Student: The target is the CPCC family cysteine-rich protein from Campylobacter rectus.

Target sequence: MIRCPCCGYLTMKYINANDGFCVDICPVCFWQFDNISNSDPDRSRGPNSVSLNQAKENYKKMGAMEERFLHFVRPP

Starting minibinder: MSVEEFKREALEMLERIKRKNGGSVDTKDVSNDHIYDLMQMLDELSKDEQEEIIDWLENRIDEYAYTTRFIADVLRDHKNQ

In silico complex, binder last:
Amino acid sequence: MIRCPCCGYLTMKYINANDGFCVDICPVCFWQFDNISNSDPDRSRGPNSVSLNQAKENYKKMGAMEERFLHFVRPP
Amino acid sequence: MSVEEFKREALEMLERIKRKNGGSVDTKDVSNDHIYDLMQMLDELSKDEQEEIIDWLENRIDEYAYTTRFIADVLRDHKNQ
Repeated sequence: MIRCPCCGYLTMKYINANDGFCVDICPVCFWQFDNISNSDPDRSRGPNSVSLNQAKENYKKMGAMEERFLHFVRPP
Repeated sequence: MSVEEFKREALEMLERIKRKNGGSVDTKDVSNDHIYDLMQMLDELSKDEQEEIIDWLENRIDEYAYTTRFIADVLRDHKNQ
């Protein structure tokens, strides 16, 4: 288990680092793990609609990586 | 929403992903938006219907089986919150 890059909590369980099938979605902020976003955190090029840095800002302000996911997130 | 409507919508989503990827379906192509839509549809079903959907996703033996197993795990976590 590793830390979610968006919220920083130890929530990432389904990371497959060797074959590119990383599909884990953090239950705390709803960020989907994505190596492209980790490498280029100011651009949205992966499965998330916003960049990693935008998602971090959104989490701090509202409690999810995007407002539309507030109903699905869980407390840390 | 009904169980049959859920099944139809989920298979249509997977078929669209398949066409975009040139004939294959990969779990990395299941986005937060896809999961969001599936969670909303699941929430409209009864608990018994939710369990039927999750079993259906988990027990497929076709070309979608790997991806629907992933989806089932995500939806089960959502259901059990």

All structures and binding outcomes here are computed, and none has been measured in an experiment. What does M39Q do to the binder?

Tutor: It is predicted to diminish binding, so the starting design remains the incumbent. Met39, in the binder's second helix, rests against the target's Phe30 and Phe72. With glutamine there, no reliable bound arrangement emerges. A polar amide is probably a poor substitute for a greasy side chain beside those aromatic rings.

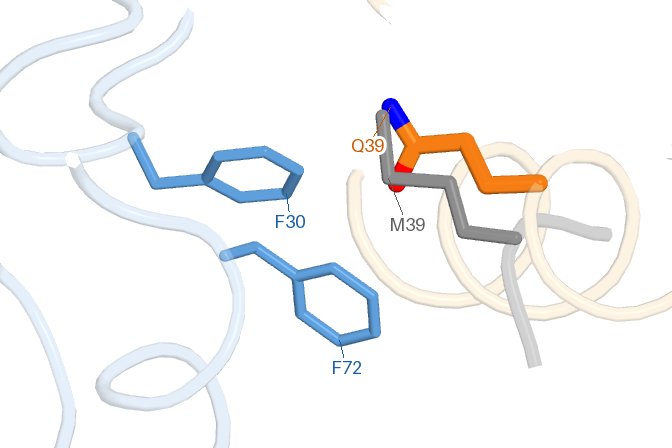
The M39Q site, with the old side chain in gray, the new one in orange, and target residues Phe30 and Phe72 in blue. Dashes in these pictures mark polar contacts in a single prediction; the text counts only contacts that most of the models share.

Student: What about T27S?

Tutor: That mutation is predicted to be neutral and is not kept. The binder's loop residue Thr27 lies against target Val23, whereas serine, a methyl group smaller, only grazes it. Binder Lys28 now meets Val23, which may make up the difference.

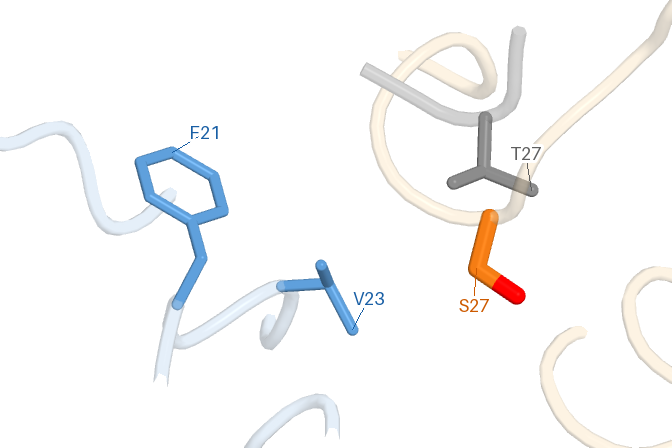
T27S beside target residues Phe21 and Val23.

Student: How does N32L fare?

Tutor: It comes out behind in the prediction. Asn32, in the binder's second helix, hydrogen-bonds to target Asn48 and the backbone of target Phe30. It also touches target Phe69, while its own backbone bonds to target Gln32. The leucine variant cannot be placed with confidence, plausibly because its side chain is similar in size but forms no hydrogen bonds.

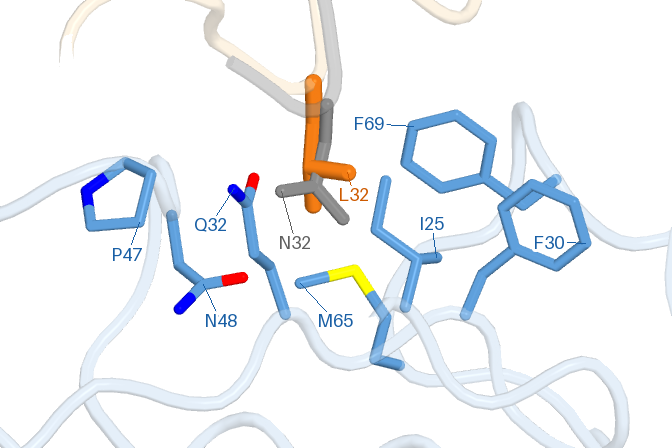
N32L among target residues including Phe30, Gln32, Asn48 and Phe69.

Student: And D26E?

Tutor: This variant is predicted to bind more weakly. Asp26 sits in a binder loop against target Phe21, and with glutamate the binder's placement becomes uncertain. The charge is unchanged, so the extra length or a shift in loop shape may be responsible.

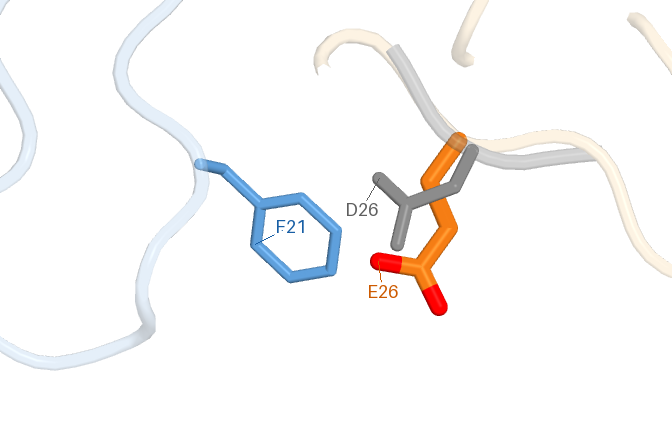
D26E near target Phe21, with the variant laid onto the incumbent's pose.

Student: What happens with V74K?

Tutor: It is predicted to boost binding greatly, and this variant becomes the incumbent. Val74, in the binder's fourth helix, has no consistent contact with the target. Lysine reaches across to form a salt bridge with target Asp24 and a hydrogen bond to the backbone of target Ile25. Its length and positive tip appear to engage polar groups that valine leaves unused.

Other contacts shift too. The binder's Lys28, Asn32 and Gln40 pick up the target's Val23, Ile25 and Phe72, respectively, while binder Phe70 leaves Val23.

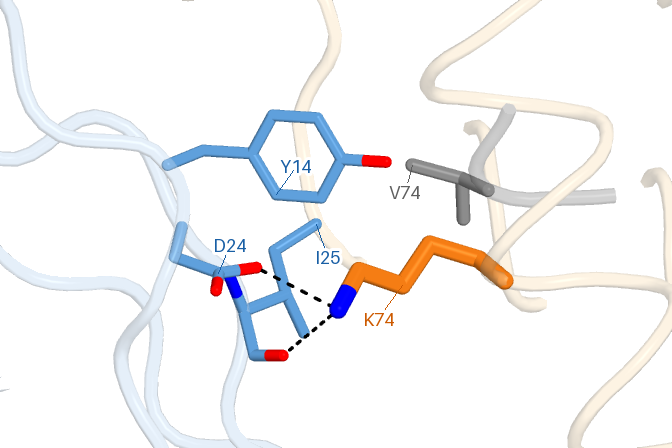
V74K with target residues Tyr14, Asp24 and Ile25.

Student: What does K74A do to that incumbent?

Tutor: It is predicted to be strongly deleterious. Alanine cannot reproduce the lysine's bonds to target Asp24 and Ile25, and the model finds no convincing complex. This supports the idea that those polar links anchor the fourth helix.

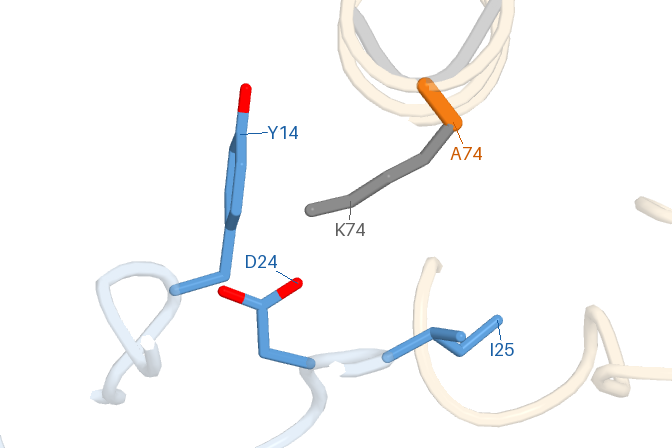
K74A superimposed on the incumbent's pose, near target Tyr14, Asp24 and Ile25.

Student: And N32L, now that the binder has Lys74?

Tutor: The variant comes out far behind in the prediction. Binder Asn32 here nestles against the target's Ile25, Phe30 and Phe69, with the same hydrogen bonds as before. Leucine again leaves the binding mode unresolved, so the lysine apparently cannot compensate for losing this asparagine.

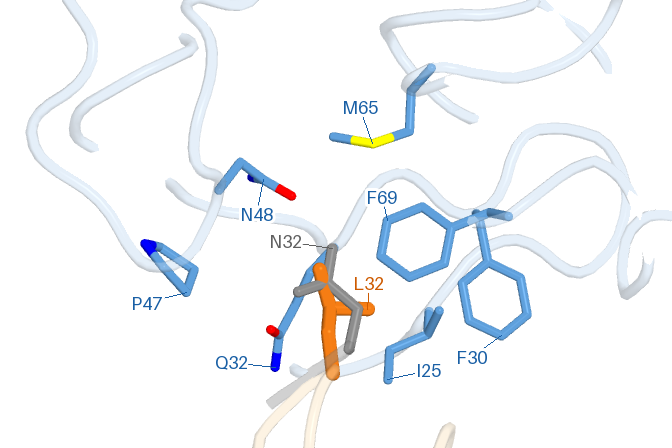
N32L in the Lys74 binder, with target residues including Ile25, Phe30, Asn48 and Phe69.

Student: How about N32I?

Tutor: It is predicted to bind much more weakly. Isoleucine keeps the packing against target Ile25, Phe30 and Phe69, and its backbone still bonds to target Gln32. However, the hydrogen bonds to the target's Asn48 and Phe30 backbone disappear, which suggests that filling this site is not enough without the amide.

Elsewhere, binder Asp26 gains a hydrogen bond to target Asn16, but the binder's Lys28 and Ile35 lose their respective contacts with target Val23 and Phe30. Binder Lys74 also loses its bond to the target's Ile25 backbone.

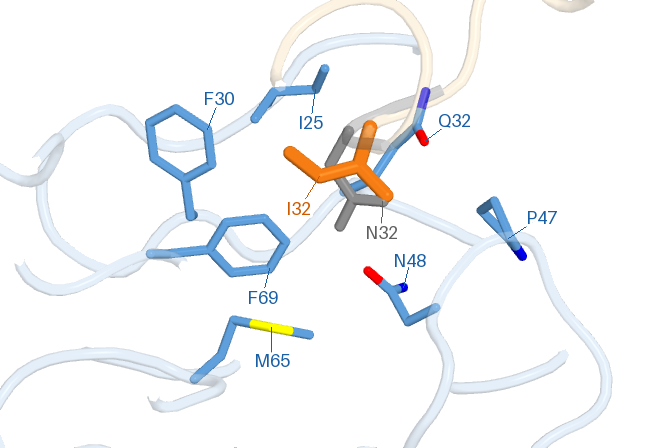
N32I surrounded by target residues including Ile25, Phe30, Gln32 and Asn48.

Student: What does R69K change?

Tutor: Predicted binding is about the same, so the incumbent keeps Arg69. This position in the binder's fourth helix only brushes target Tyr14 with either side chain. Exchanging one positive residue for another at the fringe of the interface probably disturbs little.

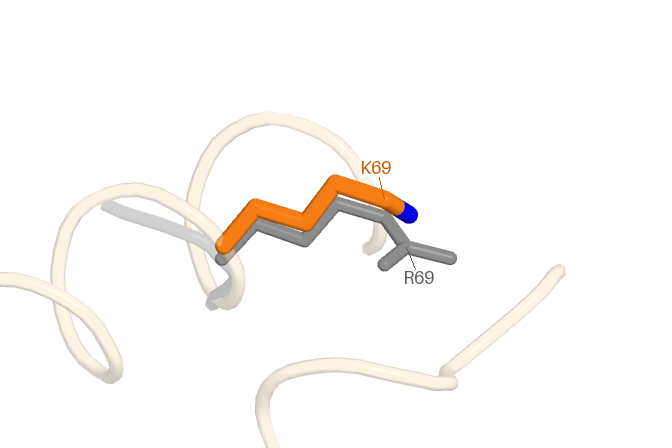
The R69K site, with no target residue close enough to be drawn.

Student: What is the outcome for K74L?

Tutor: Leucine is predicted to diminish binding sharply. It can form neither the salt bridge to target Asp24 nor the hydrogen bond to target Ile25, and no dependable pose is found. Valine, alanine and leucine all trail lysine in the predictions, so nonpolar side chains seem unable to replace its long reach and charged end.

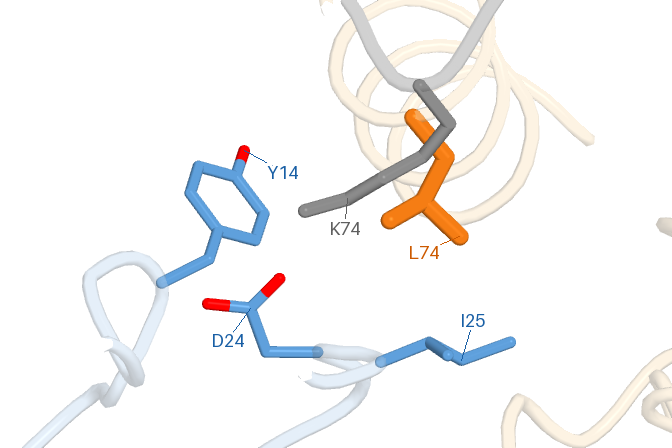
K74L facing target Tyr14, Asp24 and Ile25.

Student: And F70R?

Tutor: That mutation is predicted to be highly deleterious. Phe70, in the binder's fourth helix, lies across the target's Tyr14, Asp24 and Ile25. Arginine makes no lasting target contact, despite the nearby negative charge. Binder Asp73 also loses its salt bridge to target Lys13 and its contact with Tyr14, although binder Tyr66 now touches target Phe21. Hydrophobic packing at position 70 may help seat this stretch of helix.

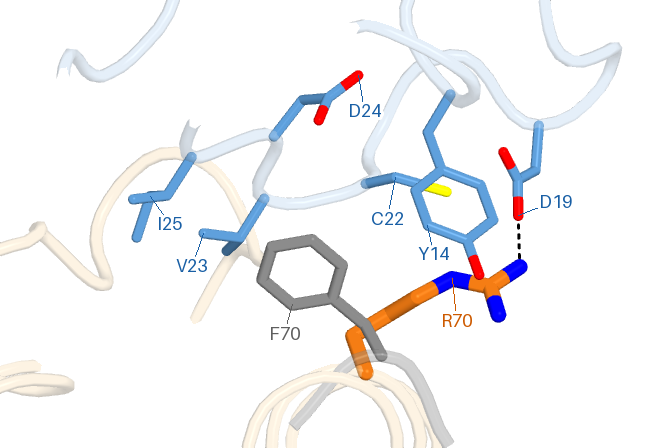
F70R with target residues including Tyr14, Val23, Asp24 and Ile25.

Student: What about F70L at the same position?

Tutor: It comes out level in the prediction, and Phe70 stays. Leucine keeps the contact with target Tyr14 while giving up those with target Asp24 and Ile25. Taken with the arginine variant, this suggests that a hydrophobic group against Tyr14 matters more than an aromatic ring.

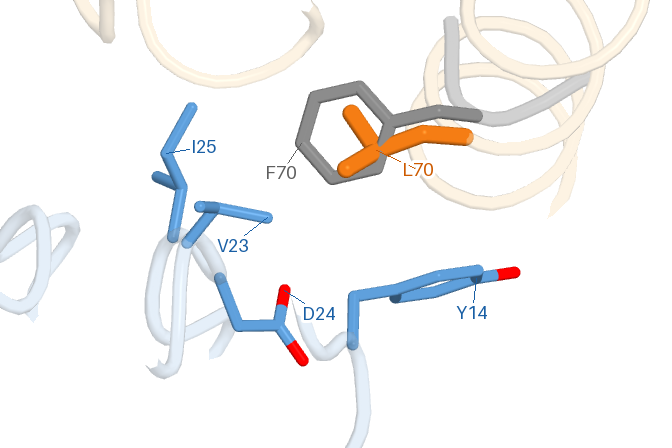
F70L beside target Tyr14, Val23, Asp24 and Ile25.

Student: How does T27I compare with the incumbent?

Tutor: It is predicted to bind far more weakly. Binder Thr27 leans on target Val23, but the isoleucine variant has no trustworthy docked structure. Serine is tolerated in the starting design, so this loop position may need a small side chain or a hydroxyl group. The contacts cannot tell us which.

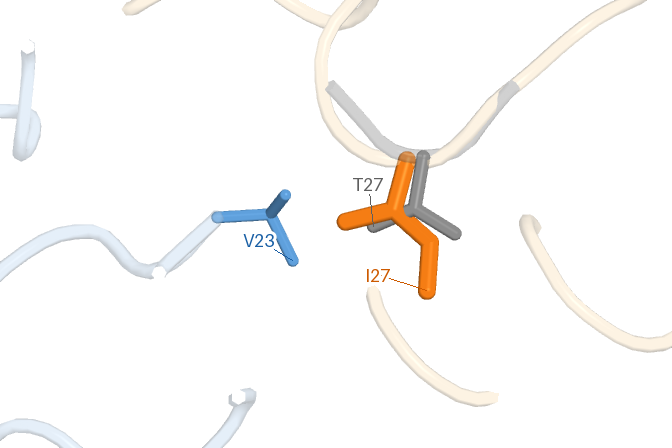
T27I near target Val23, with the variant overlaid on the incumbent's pose.

Student: What does Y36M do?

Tutor: It is predicted to be beneficial, and the new incumbent carries Met36 along with Lys74. In the binder's second helix, methionine touches the same target residues as tyrosine: Arg68, Phe69 and Phe72. Binder Asn32 stops packing against target Phe30 but keeps its hydrogen bonds. These contacts do not explain the gain, though a flexible side chain might fit the aromatic surface more comfortably than a rigid ring.

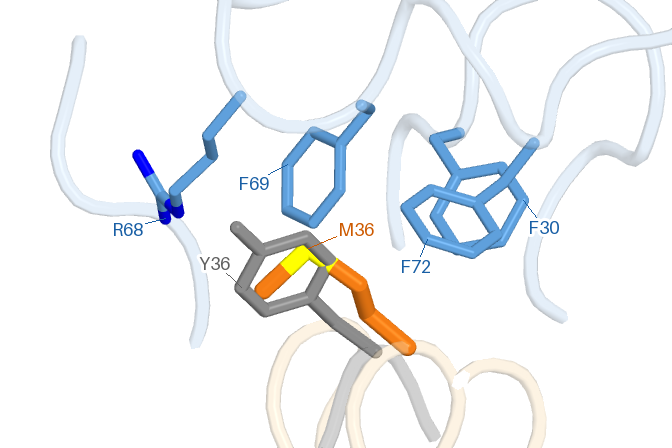
Y36M against target Phe30, Arg68, Phe69 and Phe72.

Student: And S31A?

Tutor: The prediction puts it far behind. The binder's loop residue Ser31 only skims target Ile25 and Gln32, yet with alanine the complex is no longer confidently modeled. Such light contacts do not account for the drop. Ser31 directly precedes the second helix, where a hydroxyl can cap the helix and might help position binder Asn32.

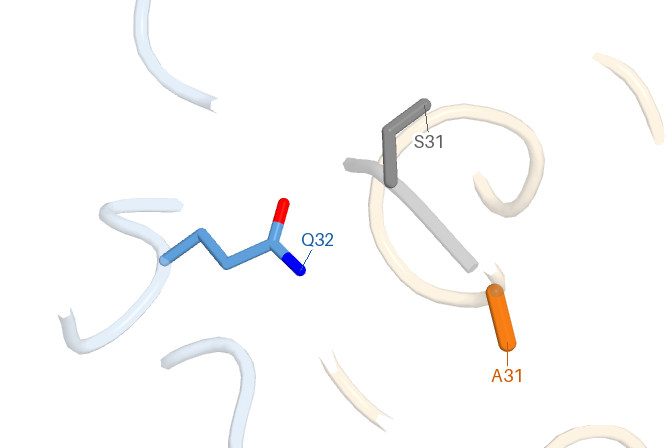
S31A placed on the incumbent's pose, next to target Gln32.

Student: What happens with L42F?

Tutor: It is predicted to be neutral and is not carried forward. Neither leucine nor phenylalanine at this position in the binder's second helix makes a persistent target contact, so the larger ring seems to add nothing to the interface.

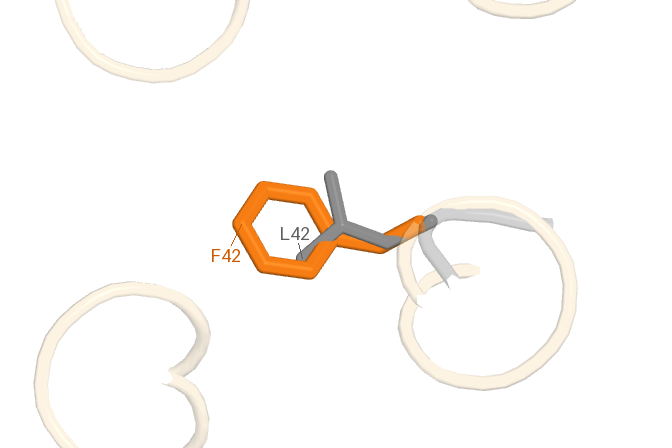
The L42F site, where no target residue is near enough to show.

Student: How does N32W fare?

Tutor: Tryptophan is predicted to diminish binding severely, and the variant is set aside. It replaces the amide that bonds to the target's Asn48 and Phe30 backbone with a bulky ring system, and no credible pose results. Crowding may contribute, but the loss of that amide is what the leucine, isoleucine and tryptophan variants share.

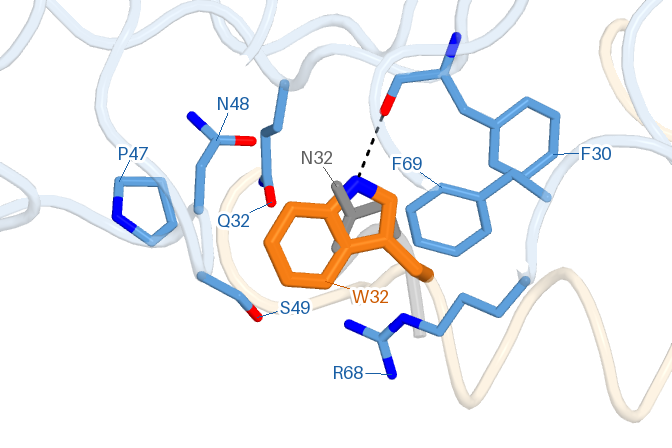
N32W among target residues including Phe30, Gln32, Asn48 and Phe69.

Student: What about D77L?

Tutor: Predicted binding is essentially unchanged, so Asp77 stays in the binder's fourth helix. Aspartate forms a salt bridge with target Arg74. Leucine instead rests on target Pro27 and has a backbone hydrogen bond to Arg74, and the two arrangements appear roughly equivalent.

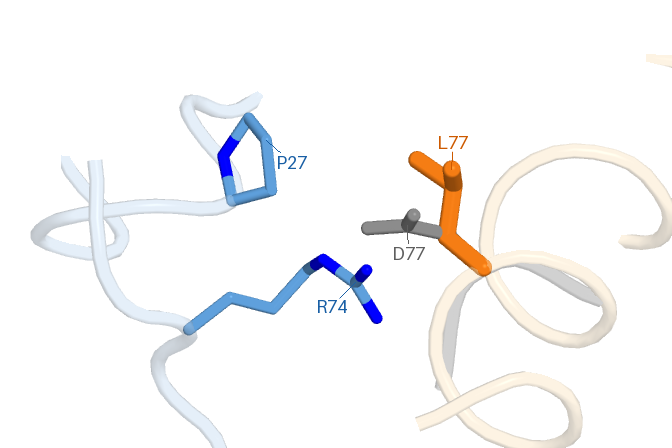
D77L with target Pro27 and Arg74.

Student: And S31N?

Tutor: This mutation is predicted to be neutral, leaving the incumbent in place. Like serine, asparagine makes only glancing contact with target Ile25 and Gln32. Both are small polar residues that commonly cap helices, which alanine's side chain cannot do. That fits a structural role within the binder, though it does not prove one.

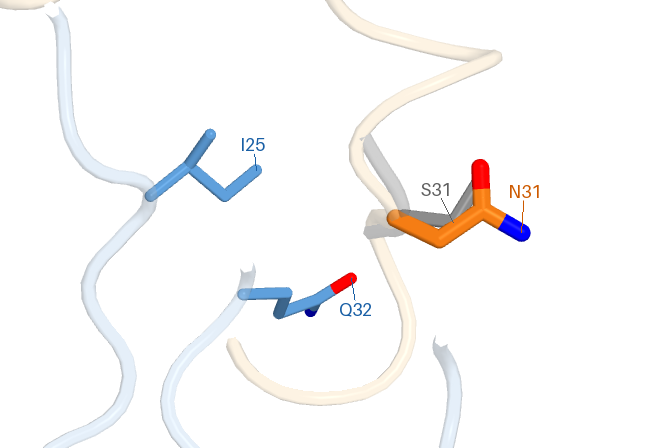
S31N beside target Ile25 and Gln32.

Student: Which design is best overall, and what does this target want from a binder?

Tutor: The best design carries V74K and Y36M, and it is predicted to bind much more tightly than the start, with a confidently modeled interface.

Final sequence: MSVEEFKREALEMLERIKRKNGGSVDTKDVSNDHIMDLMQMLDELSKDEQEEIIDWLENRIDEYAYTTRFIADKLRDHKNQ

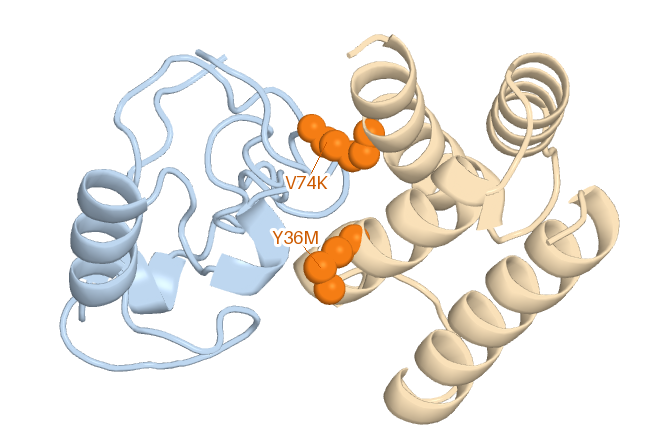
The whole final complex, with the target in pale blue, the binder in pale orange, and the changed side chains, Met36 and Lys74, as orange spheres.

Tutor: The predictions favor precise polar anchors set beside hydrophobic packing. At binder position 32 they favor asparagine, bonding to the target's Asn48 and Phe30 backbone. At position 74 they favor lysine, reaching the target's Asp24 and Ile25 backbone.

The target's aromatic patch of Phe30, Phe69 and Phe72 is best served, among the residues tried, by methionines at binder positions 36 and 39. Target Tyr14 accepts either phenylalanine or leucine at binder position 70. In the binder's loop, the predictions prefer aspartate to glutamate at 26, and favor threonine or serine at 27 and serine or asparagine at 31. The binder's Asp33 and Asp73 form modeled salt bridges with target Arg68 and Lys13, respectively, though no variant tests them directly. Binder positions 42, 69 and 77 tolerate the mutations tried.

The changes to avoid in the binder, according to the predictions, are nonpolar replacements at 32 or 74, glutamine at 39, arginine at 70, larger side chains at 26 or 27, and alanine at 31.